# Designing a nanobody against ImpK

Target, the type VI secretion system protein ImpK from Achromobacter: MTQAVRAGADPDLFLHTPMLDETLLHLAVLDRHARLGPLHAWRARCVALMAEVDGALLARNVTPEQAHRLRLSHALLLDDATLASCPEPMRKEWQDATLCRIELGEPDAADVVLAHLDALARHPDRGGAWLNWYARLFAAGLLRRRPDAIQRCRQVNERLREAWPWACGEEQGSD

Starting nanobody, numbered sequentially rather than by an antibody scheme: QVQLQESGGGLVQAGGSLRLSCAASGNTRSVNSIGWYRQAPGKEREFVAAILRTGITEYADSVKGRFTISRDNAKNTVYLQMNSLKPEDTAVYYCASANKEYWGQGTQVTVSS

Predicted starting complex, target first:
């Protein structure tokens, strides 16, 4: 049922790694104050955050497929947050040179991530390692610029939580 | 696409030193963070050291204080300076990108007692 996912993935890679901590902190500050500062300094910050994810990947035993999806979804979150916070003309400038396009060579990152979410929805028993990763990214605003994706993200999260109830137990608070 | 090529391996006496190089070519923007790994016969490949795009370095406990990783961005090359070599450091050494898509072919390091 979920043997391939459990055998091929380390749930602790996605659950307890600090690779997203700095990203979530910076995005929480951005959401509260809606201030990017100079765009070039913000871009350098984003590149440094991507390097922290790289460090976590280098130290762990992940497949190339897992590494690609982690890097892309993380960069997409940063692009979405940036584009949501930028006034014109800064938004156009960033949109012409997103992190996904410039750093990862993927101009269609949102579609690639949505395809992965669709695959997880079809086989939620294979997606347990992704549950907490995507739950964190959704909470931080992943794909917020695609209103058509919001229900899909919610449905994927619900189906993964149904298939992996043990992974969700601690997130529902203390007893 | 990216190619990674290791060099600098060889035979050295215990206590000696070697410097390995990992040269990157092609679209090197996607390989800004690089790790070194090693694999001894019959064992699993293990992490040795990494250097991130930011210049931050990390080391496995078994090599801390003896190995130093560095980068020359102008040459797109990452170096692993290995000092105070021990027979247990004998392995094929590989460099790899953070996305795990690109691996070098490996260079043999043999440390004689």
């Amino acid at each position: 049922m979920t043997q391939a996912v459990r055998a091929g993935a380390d749930p602790d890679l996605f659950l307890h790694t600090p690779m997203l901590d700095e990203t979530l902190l910076h995005l929480a500050v951005l959401d509260r104050h809606a201030r990017l500062g100079p765009l070039h300094a913000w871009r350098a910050r984003c590149v440094a955050l991507m390097a922290e994810v790289d460090g976590a990947l280098l130290a762990r035993n992940v497949t190339p497929e897992q590494a690609h999806r982690l890097r892309l979804s993380h960069a997409l979150l940063l692009d979405d947050a940036t584009l949501a916070s930028c006034p014109e003309p800064m938004r156009k400038e960033w949109q012409d040179a997103t992190l996904c396009r410039i750093e990862l060579g993927e101009p269609d990152a949102a579609d690639v991530v949505l395809a992965h979410l669709d695959a997880l929805a079809r086989h939620p028993d294979r997606g347990g390692a992704w549950l907490n990763w995507y739950a964190r990214l959704f909470a931080a605003g992943l794909l917020r610029r695609r209103p058509d994706a919001i229900q899909r993200c919610r449905q994927v999260n619900e189906r993964l939580r149904e298939a992996w109830p043990w992974a969700c137990g601690e997130e529902q608070g203390s007893d | 696409q990216v190619q990674l090529q290791e060099s600098g391996g060889g035979l050295v006496q215990a206590g000696g030193s070697l410097r390995l190089s990992c040269a990157a070519s092609g679209n090197t923007r996607s390989v800004n963070s690089i790790g070194w790994y090693r694999q001894a016969p019959g064992k699993e490949r293990e992490f040795v050291a990494a250097i991130l795009r930011t210049g931050i370095t990390e080391y496995a406990d078994s090599v801390k204080g003896r190995f130093t990783i560095s980068r020359d961005n102008a040459k797109n090359t990452v170096y692993l300076q290995m000092n105070s070599l021990k027979p247990e450091d004998t392995a094929v050494y590989y460099c790899a990108s953070a996305n795990k898509e690109y691996w070098g072919q490996g260079t043999q390091v043999t440390v004689s007692s």

No experiment stands behind these structures or binding outcomes; all are predictions.

## Variant 1

Q: How do the binder swaps R53K and A98V stack up against the starting design?

A: Behind it in predicted binding. In CDR2, R53 touches target V47 and forms a salt bridge with target E103, while A98 in CDR3 rests against target D54 and L58. The variant has no reliable pose. Lysine keeps the charge with less reach, and valine adds bulk, so either could be responsible.

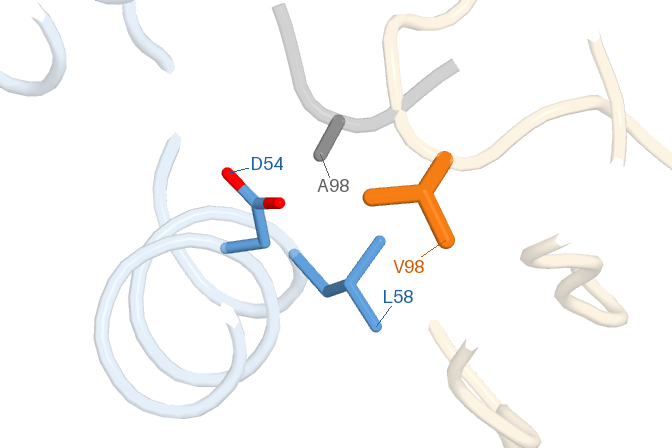
Binder A98V beside target D54 and L58, with the old side chain gray, the new one orange and target residues blue. Throughout, dashed lines are the polar contacts of just the one model drawn; the text counts only contacts that most of the models share.

## Variant 2

Q: Would A98I alone improve the working design, which is still the starting sequence?

A: Probably not; predicted binding is worse. Isoleucine replaces a single methyl group with a branched side chain, and the binder can no longer be placed with confidence. The space against target D54 and L58 may be too tight for it.

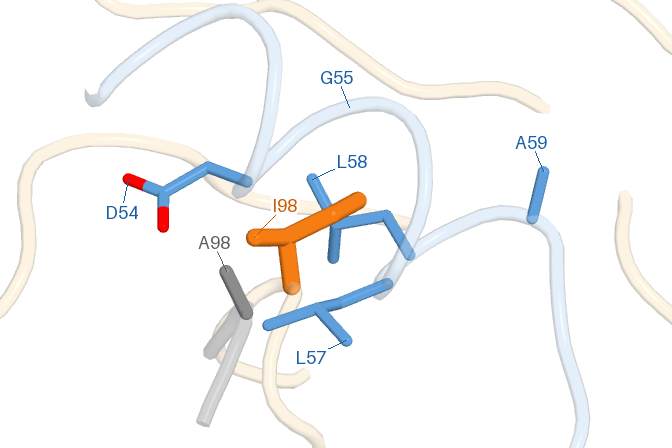
Binder A98I, overlaid on the earlier pose, near target D54, L57 and L58.

## Variant 3

Q: Does binding get better or worse with L52D, T54V and S97P?

A: Worse, according to the prediction. In CDR2, L52 lies against target G55 and T54 against target A48, while S97 in CDR3 only grazes target L58. No dependable pose emerges. Aspartate brings charge to a nonpolar contact, valine removes a hydroxyl and proline restricts the backbone, but their effects cannot be separated.

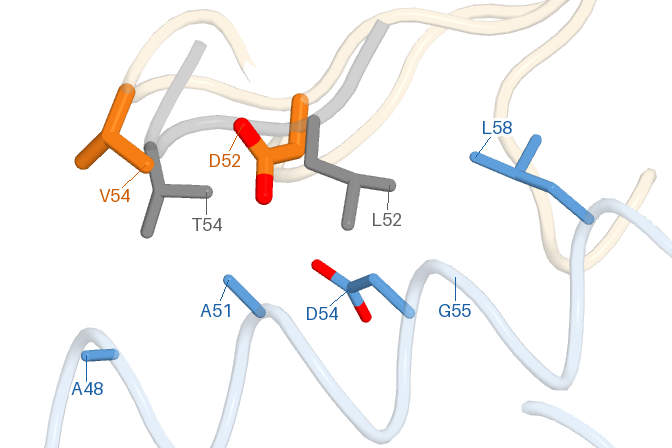
Binder L52D and T54V, overlaid on the earlier pose, near target A48, A51 and G55.

## Variant 4

Q: Does N32L with E101L retain, exceed or fall short of the working design's binding?

A: It is predicted to exceed it, and becomes the working design. In CDR3, E101 has no stable contact, whereas L101 meets target P64, whose nonpolar ring suits leucine. In CDR1, N32 only brushes target E103, and L32 makes no lasting contact. Binder L52 and T54 also gain contact with target A51. The added nonpolar packing plausibly helps, though neither swap is tested alone.

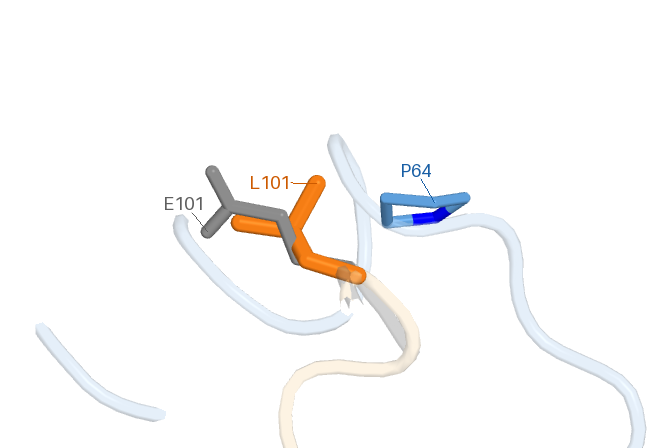
Binder E101L beside target P64.

## Variant 5

Q: How does N99W with K100L compare with the working design in affinity?

A: It is predicted to fall far short. In CDR3, N99 lies against target R71. K100 hydrogen-bonds to the backbone of target L57 and R60 and lies along target V62 and P64. Leucine cannot make those side-chain bonds, and tryptophan is much bulkier than asparagine. Either might explain why the pose becomes uncertain.

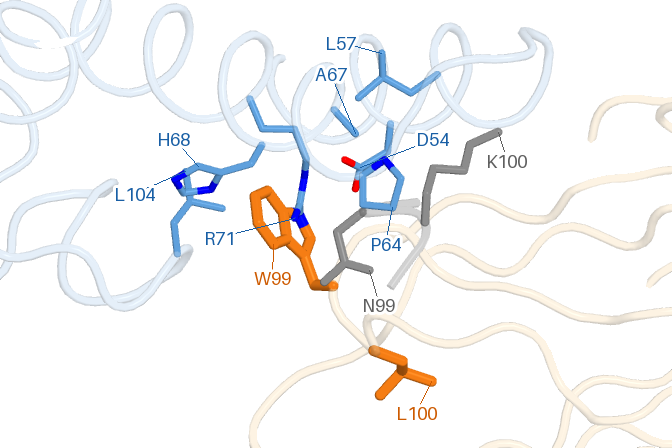
Binder K100L and N99W, overlaid on the earlier pose, near target L57, P64 and R71.

## Variant 6

Q: How do S33A, N99G and K100G together stack up against the working design?

A: Far behind in predicted binding, with no trustworthy pose. In CDR1, alanine lacks the hydroxyl that lets S33 hydrogen-bond to target D54. The glycines remove the side chains that meet target R71 and the L57–P64 stretch, and may loosen CDR3. No single swap can be blamed.

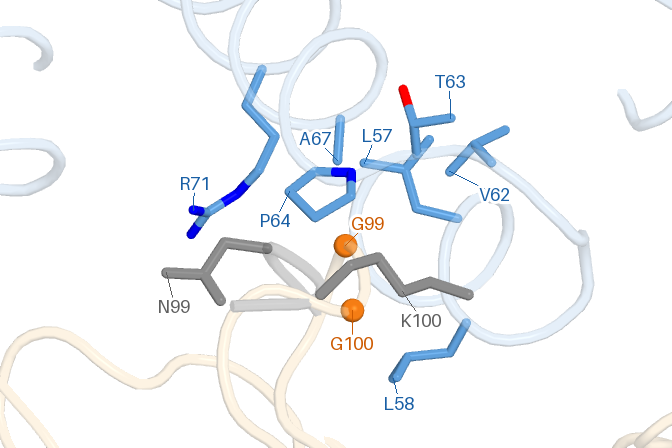
Binder K100G and N99G, overlaid on the earlier pose, near target L57, P64 and R71.

## Variant 7

Q: Would R29F, I34V and N99P make the binder better?

A: Probably not; predicted binding is far worse. In the working design's CDR1, R29 holds no steady contact and I34 only skims target L58. N99 sits against target R71, and a proline there could distort the backbone beside binder K100. That remains a guess, since three residues change and the pose is unresolved.

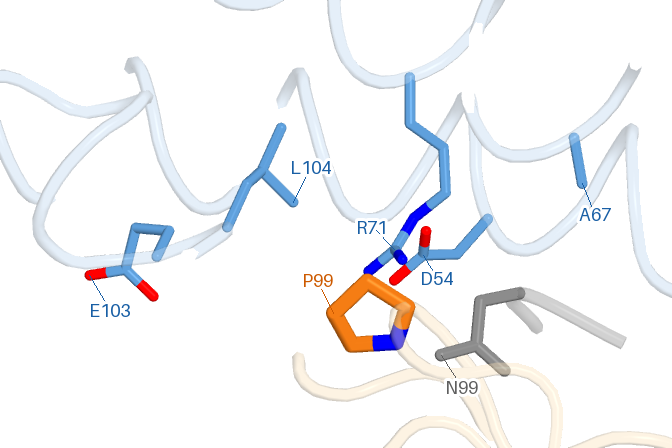
Binder N99P, overlaid on the earlier pose, near target D54, A67 and R71.

## Variant 8

Q: Is binding better or worse with K100Y alone?

A: Much worse, by prediction, and the binder finds no convincing placement. Lysine's flexible chain runs past target V62 and P64, and its charged tip can donate hydrogen bonds to the backbone carbonyls of target L57 and R60. A rigid, neutral tyrosine probably cannot reproduce that fit.

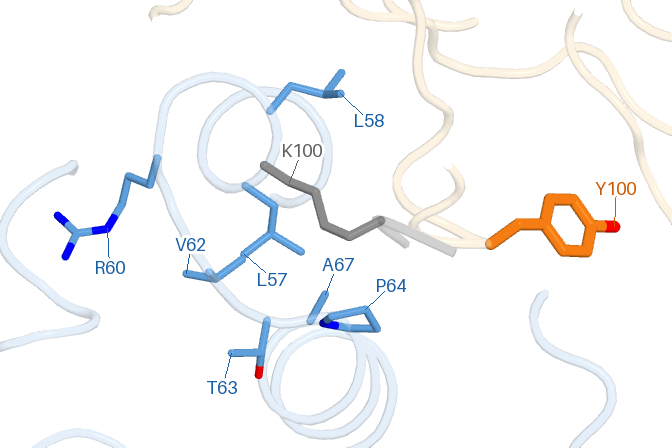
Binder K100Y, overlaid on the earlier pose, near target L57, R60, V62 and P64.

## Variant 9

Q: Does S33K with L52I retain, exceed or fall short of the working design's binding?

A: It falls well short in the prediction, leaving the pose in doubt. S33 touches and hydrogen-bonds to target D54, and L52 covers target A51 and G55. Lysine complements the charge of D54 but may be too long for the space. Isoleucine branches closer to the backbone and could also disturb the fit.

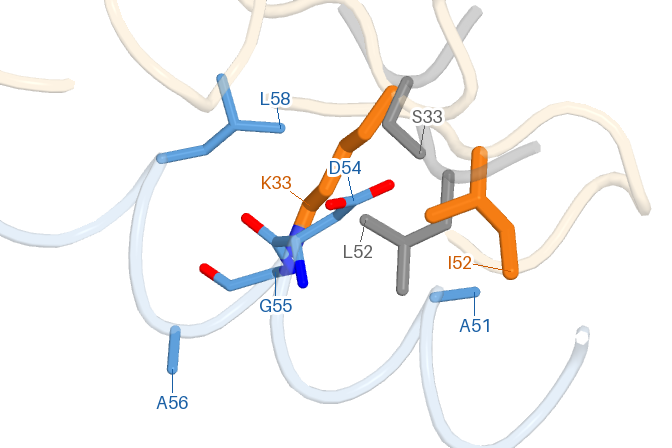
Binder L52I and S33K, overlaid on the earlier pose, near target A51, D54 and G55.

## Variant 10

Q: How does I56K with K100F compare with the working design in affinity?

A: It is expected to be far weaker, and no clear pose is found. I56 in CDR2 has no consistent target contact. Suspicion therefore falls on position 100, where phenylalanine has no side-chain donor for the backbone of target L57 and R60, although this pair cannot establish the cause.

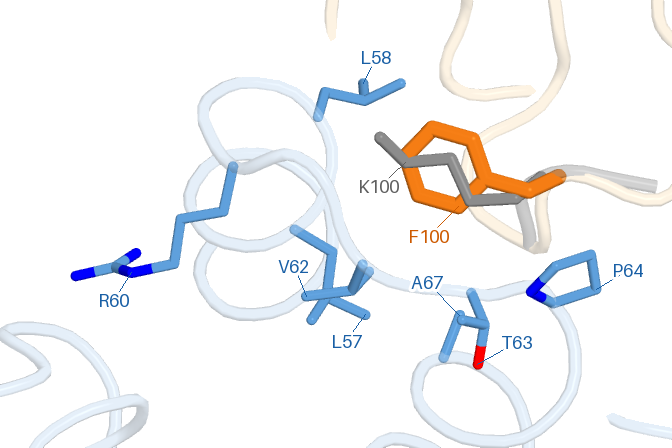
Binder K100F near target L57, R60, V62 and P64.

## Variant 11

Q: How do V31I, S33A and N99D together stack up against the working design?

A: Ahead in predicted binding, so all three carry forward. D99 keeps asparagine's contact with target R71 and adds a salt bridge, an acid of similar size meeting a positive charge. A33 loses the hydrogen bond to target D54 but still touches it. Position 31 in CDR1 makes no stable contact before or after.

Elsewhere, the backbone of binder S30 gains a hydrogen bond to target R71, and binder L32 now meets target M50 and A51. Binder R53 loses target V47, and binder T54 loses target A51. The salt bridge is a plausible contributor, but no swap is isolated.

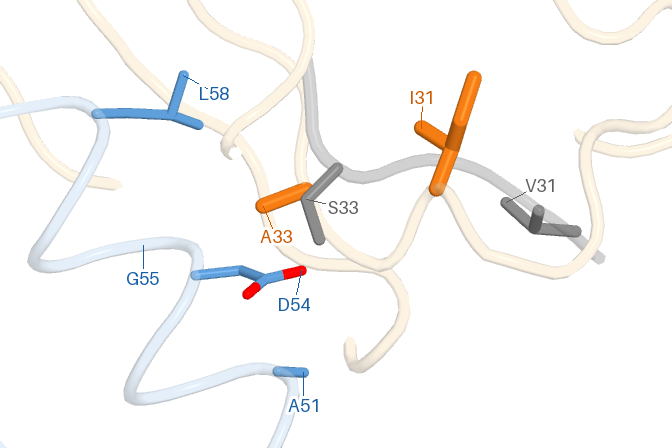
Binder S33A and V31I, shown with target A51, D54, G55 and L58.

## Variant 12

Q: Would G35L with A98G make the binder better?

A: Probably not; predicted binding is far worse, without a credible pose. G35 in CDR1 just reaches target L58, so leucine may crowd that spot. Glycine at 98 removes the methyl group resting on target D54 and L58. Either change could spoil a close fit.

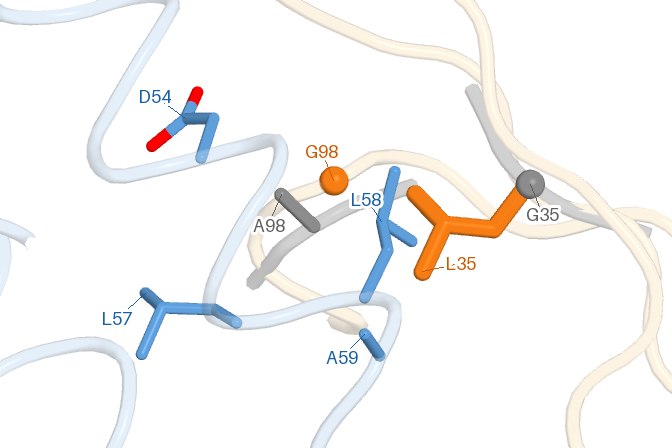
Binder A98G and G35L, overlaid on the earlier pose, near target D54 and L58.

## Variant 13

Q: Does binding get better or worse with K100R?

A: Worse, the prediction suggests. Arginine keeps the hydrogen bonds to the backbone of target L57 and R60 and the contact with target P64, but loses target V62. Its broad, flat tip may fit less neatly than lysine's, so shape seems to matter along with charge.

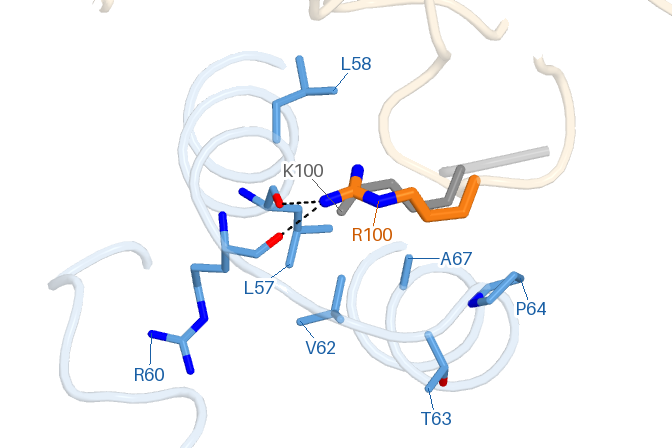
Binder K100R near target L57, R60, V62 and P64.

## Variant 14

Q: Does R29H with K100R retain, exceed or fall short of the working design's binding?

A: It is predicted to fall far short, with no settled pose. In the current working design, R29 touches target I102 and forms a salt bridge with target E103. Histidine is shorter and mostly neutral. Since K100R alone costs less, losing that bridge probably adds to the damage.

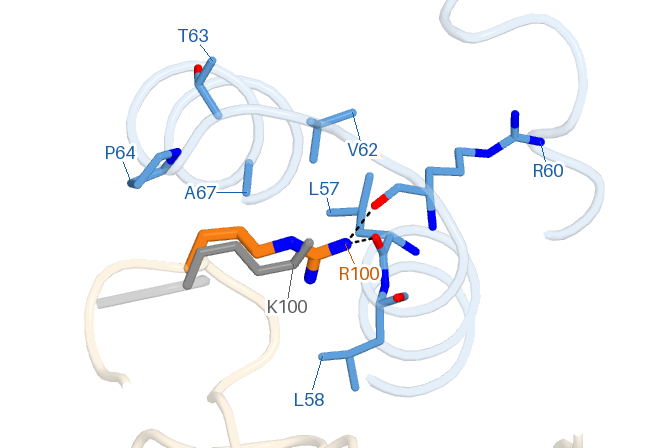
Binder K100R, shown with target L57, R60, V62 and P64.

## Variant 15

Q: How does K100F alone compare with the working design in affinity?

A: It is predicted to be much weaker, and its placement is unreliable. Phenylalanine could in principle cover target V62 and P64, but cannot replace lysine's hydrogen bonds to target L57 and R60. This swap is harmful even without I56K.

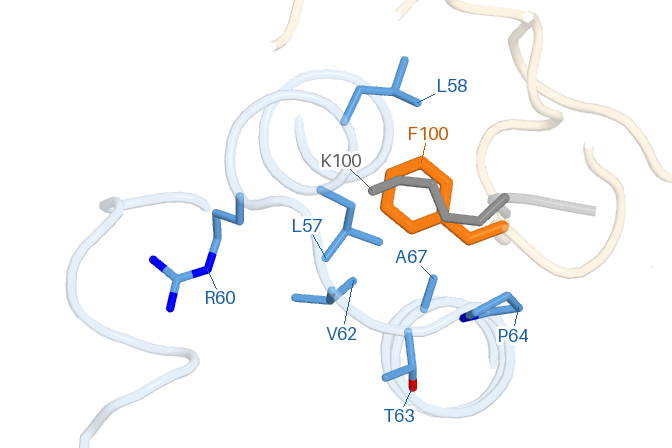
Binder K100F, shown with target L57, R60, V62 and P64.

## Variant 16

Q: How does A50Y stack up against the working design?

A: Ahead in predicted binding, and it is kept. In CDR2, A50 reaches only target L58, while Y50 spreads over target G55, L58 and A59. Binder L52 gives up its contact with G55. Glycine and alanine leave a shallow patch on the target helix, which a flat aromatic ring probably covers well.

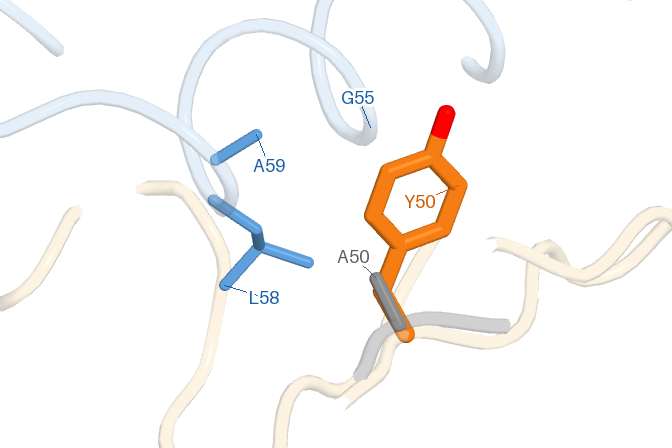
Binder A50Y beside target G55, L58 and A59.

## What the target wants

The best design is variant 16, which carries V31I, N32L, S33A, A50Y, N99D and E101L. It is predicted to bind far better than the start, with moderate confidence in its modelled interface.

Final sequence: QVQLQESGGGLVQAGGSLRLSCAASGNTRSILAIGWYRQAPGKEREFVAYILRTGITEYADSVKGRFTISRDNAKNTVYLQMNSLKPEDTAVYYCASADKLYWGQGTQVTVSS

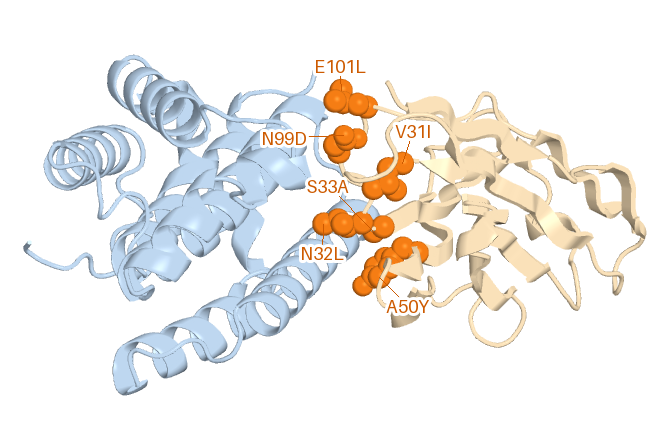
The final complex, with the target pale blue, the binder pale orange and side chains that differ from the start as orange spheres.

The predictions favor nonpolar coverage of the target helix from A48 to A59. Binder Y50 and the framework residues Y37 and F47 gather around target L58, with Y37 also hydrogen-bonding to its backbone. Binder L32, L52 and T54 extend the coverage toward target M50, A51 and A48, and binder L101 covers target P64 beyond the helix. Against target D54, small side chains appear to fit best, with alanine at binder positions 33 and 98.

They also favor well-placed charges. Binder K100 bonds to the backbone of target L57 and R60, binder D99 pairs with target R71, and binder R29 pairs with target E103.

Above all, the predictions argue against replacing binder K100, even with arginine, and against enlarging A98 to isoleucine. On weaker evidence from combined swaps, they discourage valine or glycine at 98, bulk at 33 or 35, histidine at 29, and tryptophan, glycine or proline at 99.